Mutations in a minibinder against a bleomycin resistance family protein

The target is a bleomycin resistance family protein from Pseudomonadota, with the sequence: MPIALLLRCPDLETVRSHYRDELGFTVTDTAQGTLTAHLQGCSLVFTEQDLWLQPVGCSGTFYLVIDDVEGYYAQIRDKADIAWPLQDMPYGSREFGVRDCNGYHLAFSQHQAGQGAA

The starting minibinder has the sequence: SKLIYDMTPDELVELFNGVGEDDPDAELLSGLTVKSVEKEKLPEPNSVRLDILFEIKGQYILMPLNLKNVTVLQMKKQMKKIKKHIVNVFGN

Folding the sequences together gives this model.
């Protein structure tokens, strides 16, 4: 099932440049003045509208499951604000985290098949 | 002045799905379904994190939000705005 994450941001143009140029997402304009950032089937939709009645941000981390997390980490690590480095998790995931331009935490995770990695 | 904090996930799903039934755009809003609400109480008084899962045209939309001292009336007004936005973005 495809899931899109709907998020608030203070400035769509900052989101556009950050996600496209620093995180390597494909960013498109979507209806109602929103932006959609895509990476490997993961979709984040950003709006400036205050639908949340709260400051920009939320508690917790958004998990994005991707292929070749090592290659992606190598691609962006020199530009991105790395919250935690690429590491093997006890639950069989290899992942790293970033802080985006809005202060959201994104975890990029690849599930391992349980062979020889650790 | 009933608070969202005091409602169960099942009560919230029912509440949220009922929002907009009397709106002029009710037909368009009826294409959007609230599938589930996950709720976590936060340390601050009357504070809760909701993860609301919507579905429209086979697209699932996850909307996380934190609420503090939010009444049912306030949230119903806000949910109408949320539903209209989602339908306008994902309903075309």
């Amino acid at each position: 099932m495809p899931i899109a994450l709907l998020l608030r941001c203070p400035d769509l143009e900052t989101v556009r440049s950050h996600y496209r140029d620093e995180l390597g997402f494909t960013v498109t304009d979507t209806a109602q003045g929103t932006l959609t950032a895509h990476l490997q089937g993961c979709s984040l939709v950003f709006t400036e509208q205050d639908l949340w009645l709260q400051p920009v941000g939320c508690s917790g981390t958004f998990y994005l499951v991707i292929d070749d997390v090592e290659g992606y980490y190598a691609q962006i690590r020199d530009k991105a604000d790395i919250a935690w480095p690429l590491q093997d998790m006890p639950y069989g995931s290899r992942e790293f985290g970033v802080r985006d331009c809005n202060g959201y935490h994104l975890a990029f995770s690849q599930h391992q098949a349980g062979q020889g990695a650790a | 002045s009933k608070l969202i904090y005091d409602m169960t996930p099942d009560e919230l799903v029912e509440l949220f799905n009922g929002v907009g039934e009397d709106d002029p755009d009710a037909e368009l809003l009826s294409g959007l379904t609230v599938k589930s609400v996950e709720k976590e109480k936060l340390p601050e008084p009357n504070s809760v994190r909701l993860d609301i899962l919507f579905e429209i045209k086979g697209q699932y939309i996850l909307m996380p939000l934190n609420l503090k001292n939010v009444t049912v009336l306030q949230m119903k007004k806000q949910m109408k705005k949320i539903k209209k936005h989602i339908v306008n973005v994902f309903g075309n």

All structures and changes in binding described here are computational predictions, and none has been confirmed by measurement.

In this binder, L62F is predicted to reduce binding. L62, in the binder's third strand, forms backbone hydrogen bonds with target A4 and L6 and rests against target L5. The mutant has no reliably modelled pose, perhaps because the larger ring crowds this strand pairing. The starting design remains the current lead.

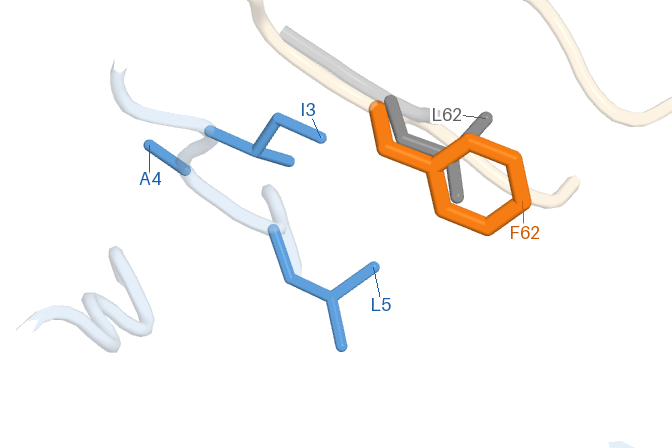
L62F beside target I3, A4 and L5, with the old side chain in gray, the new one in orange and target residues in blue. Only one of the repeated predictions is pictured each time, with dashes for its possible hydrogen bonds; the text follows the consensus of the predictions, so the two can differ.

Should the binder carry N66L, its affinity is expected to fall. N66, further along the same strand, touches target Q54 and hydrogen bonds to it through the backbone. Leucine could in principle keep that bond, yet the complex becomes uncertain, suggesting that the polar side chain matters too. The mutation is dropped.

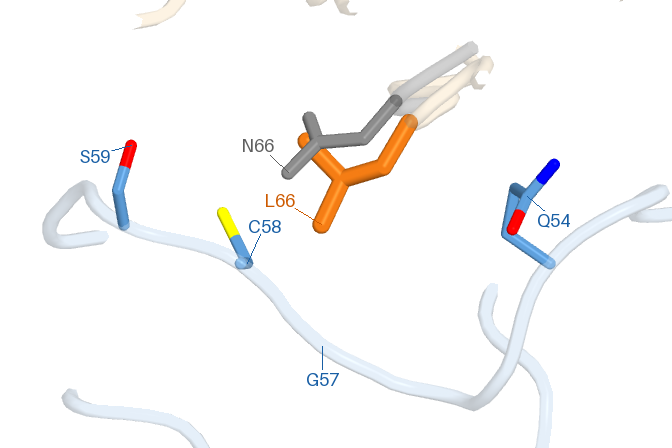
N66L with target Q54, G57, C58 and S59.

The N66Y mutant is predicted to be far less able to bind the target. Again no dependable pose emerges to compare with the Q54 contact. Both replacements are bulkier and more hydrophobic than asparagine, so the site probably prefers a small polar residue, and N66 stays.

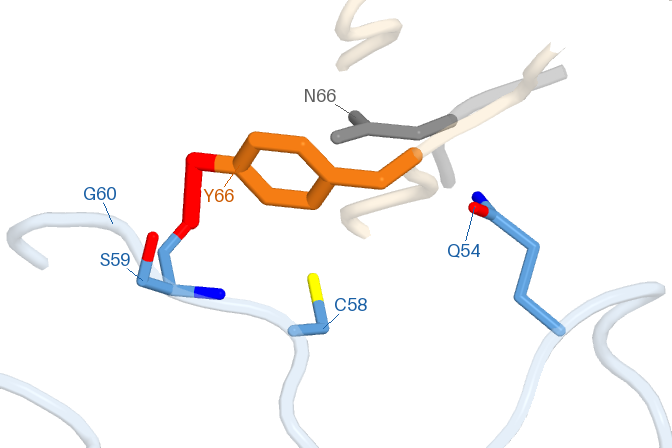
N66Y with target Q54, C58, S59 and G60.

The H85L mutant is expected to keep roughly the affinity of the current lead. H85, in the binder's third helix, lies against target L6 and L51. Leucine keeps L6 and trades L51 for T34 and T47. Elsewhere, binder M63 shifts from target L51 to L6 and binder V89 reaches target A31, while binder R49 loses its bond to the target S59 backbone and binder P64 leaves target C58. Gains and losses appear to cancel, and the lead is unchanged.

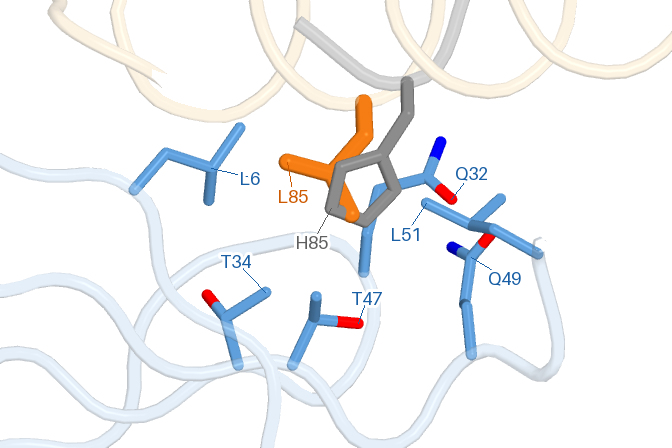
H85L with target L6, Q32, T34, T47, Q49 and L51.

Bearing L65F, the binder is predicted to bind much more strongly. Both residues at this third-strand position lie against target W52, but phenylalanine offers a broad aromatic face that plausibly fits the indole better. Binder I61 and M63 also gain contact with target L6, while binder I86 loses it. This mutant becomes the current lead.

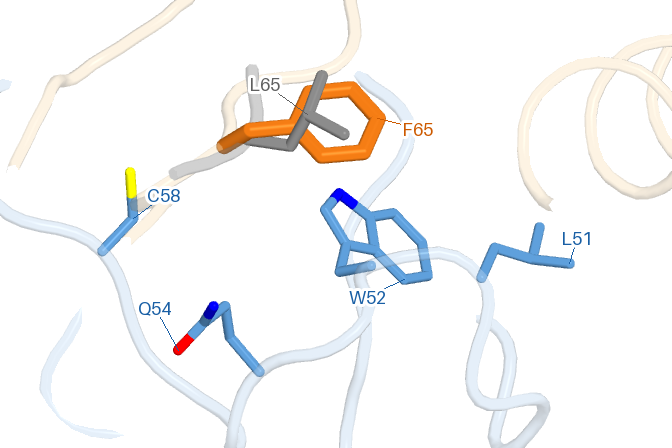
L65F with target L51, W52, Q54 and C58.

In the new lead, F65W lowers predicted binding. Tryptophan still meets target W52 and adds a hydrogen bond to its backbone. Binder H85 and I86 pick up target Q49 and L6, respectively, but binder M63 loses L6. The larger ring may disturb the neighbouring packing by more than the bond repays, and F65 is retained.

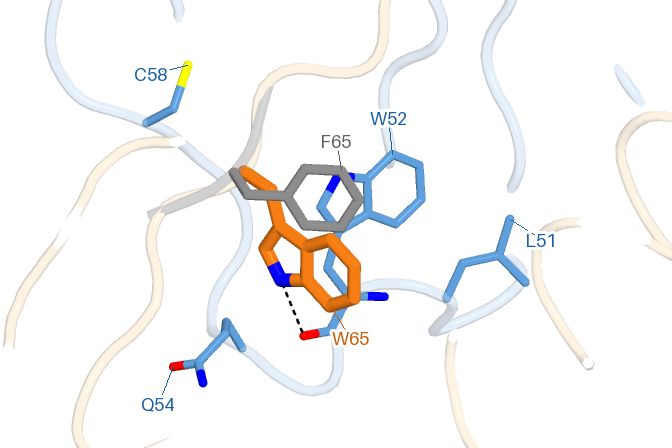
F65W with target L51, W52, Q54 and C58.

Should the binder carry K68T, its computed affinity holds about steady. K68, in the third strand, only grazes target Q54, and threonine makes no lasting contact. The position seems to contribute little, and the mutation is not adopted.

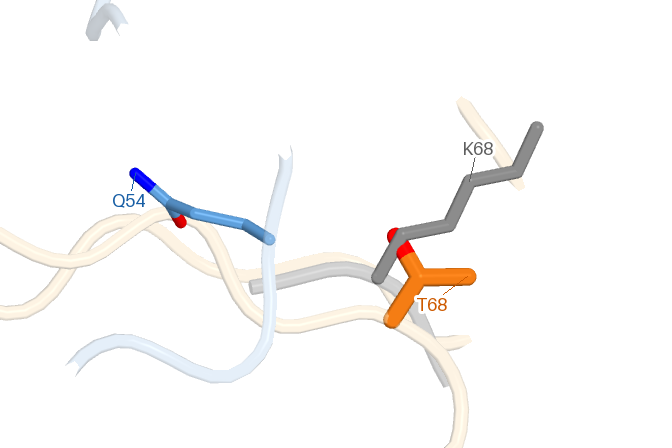
K68T with target Q54.

The L53H mutant is modelled as less able to bind. Neither residue at this position in the binder's second strand stays in touch with the target, so the contacts do not explain the loss. A polar ring might unsettle the binder's own packing. Leucine is kept.

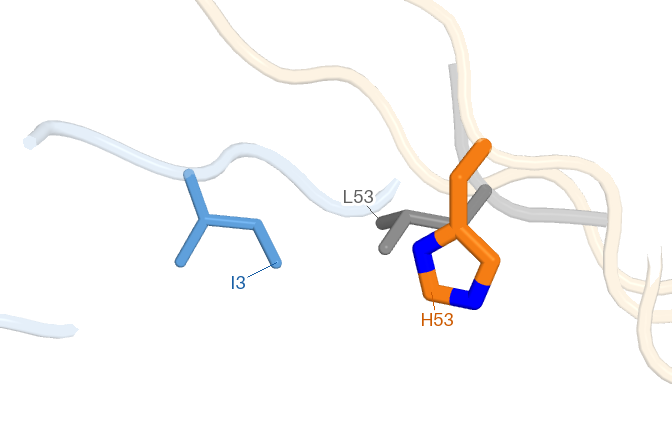
Binder mutation L53H with target I3.

The Q59Y mutant is expected to lose a great deal of affinity and is discarded. Q59, in the third strand, only brushes target P2, I3 and A4, yet tyrosine leaves the binder without a well-defined placement. A rigid ring may not fit so close to where the two chains pair.

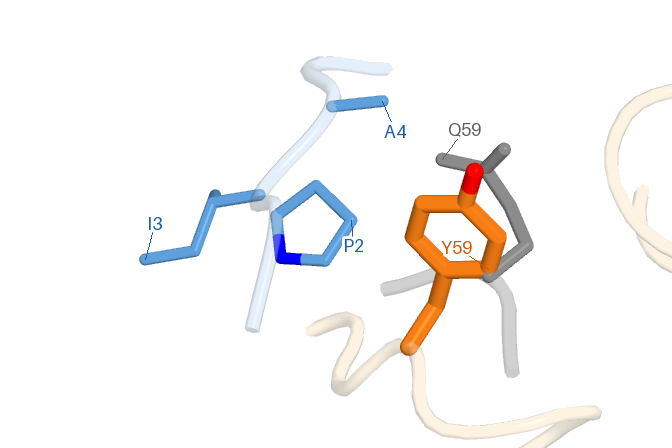
Q59Y with target P2, I3 and A4.

Bearing F65I, the binder is predicted to bind less strongly. Isoleucine still touches target W52, while contact with target L6 passes from binder I61 to I86. With leucine, isoleucine and tryptophan all falling short, the site appears to reward an aromatic ring of moderate size, so F65 stays.

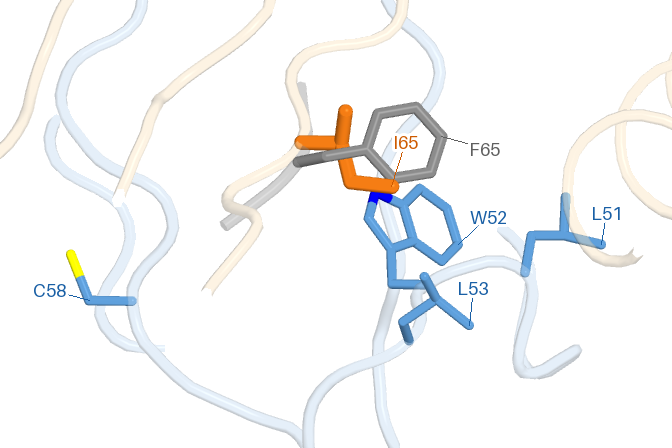
F65I with target L51, W52, L53 and C58.

In this binder, N88S leaves predicted binding essentially unaltered. Serine preserves the third helix's contact with target Q32, and binder H85 gains target Q49. Either small polar residue seems adequate beside the glutamine, and the lead keeps N88.

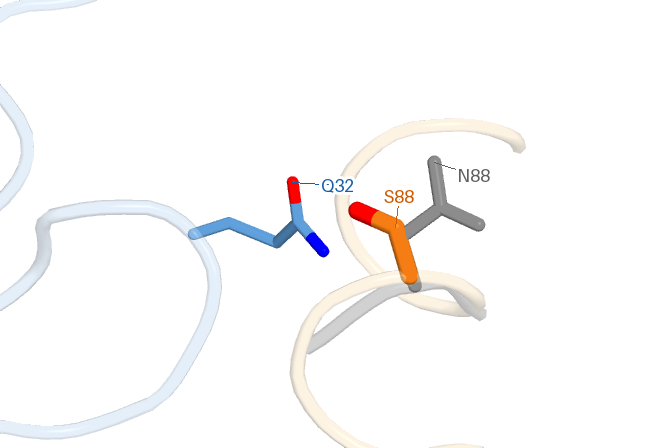
N88S with target Q32.

Should the binder carry Q78W, its affinity is expected to fall sharply. Q78, in the third helix, hydrogen bonds to the backbone of target D50 and L51 and nestles against L51 and L53. The mutant yields no trustworthy pose and is set aside. A bulky indole probably cannot reproduce the bonds that a slender, flexible amide makes to this loop.

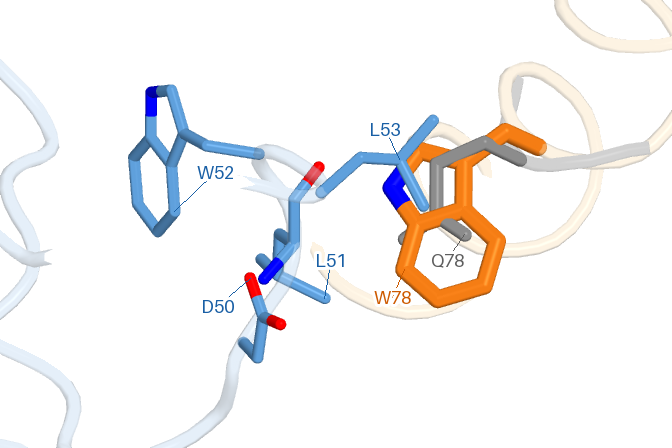
Q78W with target D50, L51, W52 and L53.

The F90I mutant is predicted to be much less able to bind. F90, in the third helix, rests on target V45, whereas isoleucine has no persistent target contact. The shorter side chain apparently cannot reach this hydrophobic patch, and phenylalanine is retained.

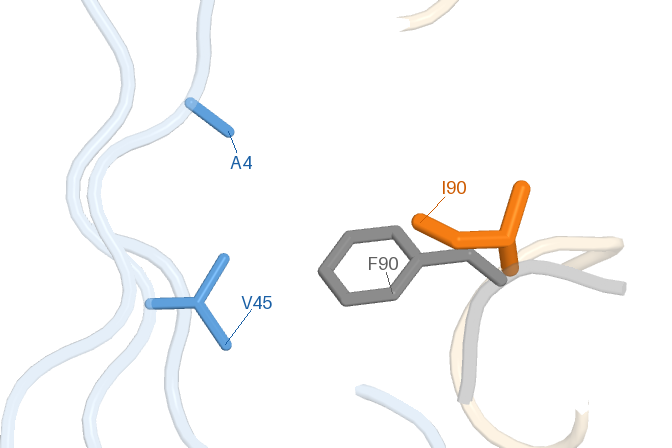
F90I with target A4 and V45.

The K81Y mutant is expected to lose affinity. K81, in the same helix, skims target D50 and L51, and tyrosine skims only L51. Such faint contacts explain little, although removing a positive charge near the aspartate could carry a cost. The lead is unchanged.

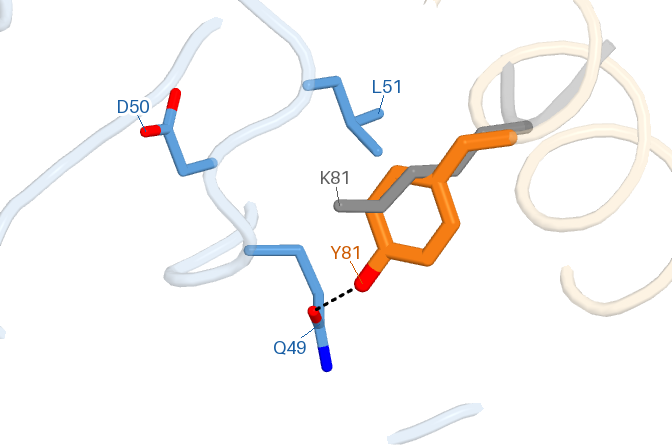
K81Y with target Q49, D50 and L51.

Bearing M63F, the binder is modelled as binding far less strongly. M63 projects from the third strand among target L6, L51 and W52, and with phenylalanine no convincing complex forms. Flexible methionine likely conforms to a space that a rigid ring cannot, so it stays.

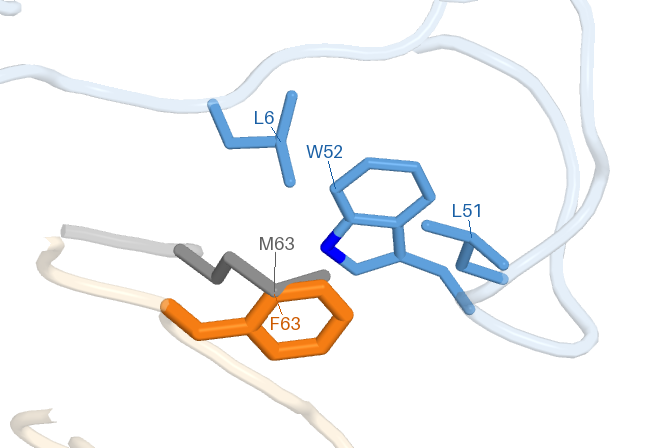
M63F with target L6, L51 and W52.

In this binder, H85F boosts predicted binding. Histidine in the current lead touches only target L51, whereas phenylalanine spans L6, T34, T47, Q49 and L51, although binder I82 loses L51. Leucine, tried on the starting design, covered only part of this surface without a net gain, so the ring's breadth probably matters as well as its hydrophobicity. The mutation is carried forward.

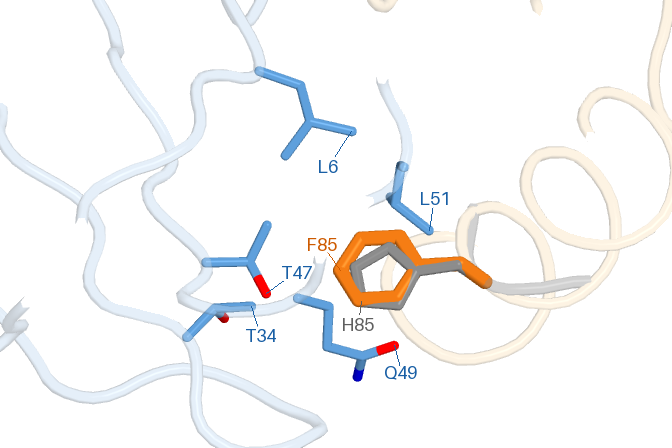
H85F with target L6, T34, T47, Q49 and L51.

The best design overall is L65F+H85F, which has a confidently modelled interface and is predicted to bind far better than the starting design. Its sequence is: SKLIYDMTPDELVELFNGVGEDDPDAELLSGLTVKSVEKEKLPEPNSVRLDILFEIKGQYILMPFNLKNVTVLQMKKQMKKIKKFIVNVFGN

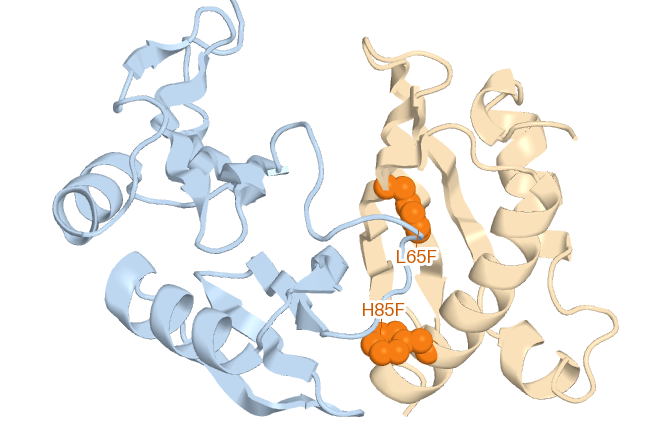
The final complex, with the target in pale blue, the binder in pale orange and the side chains of L65F+H85F as orange spheres.

For this target, the predictions favor a binder strand that pairs through Y60 and L62 with the target backbone at A4 and L6, supported by fitted hydrophobic side chains. These are leucine at 62, flexible methionine at 63 among target L6, L51 and W52, and P64 against target L5, L7, C58 and F62. Phenylalanine is preferred at binder position 65 against target W52, at 85 across the surface from target L6 to L51, and at 90 against target A4 and V45. The target's loops call for polar partners: Q78 for the backbone of D50 and L51, and N66 and R49 for S59, to which both hydrogen bond in the final model.

Binder positions 68 and 88 tolerate the small polar replacements tried. The predictions argue against aromatic substitutions at 59, 62, 63, 66, 78 and 81, leucine at 66, histidine at 53, tryptophan at 65, and isoleucine at 65 or 90. Added bulk appears to help only where the target offers a surface that the new side chain can cover without crowding its neighbours.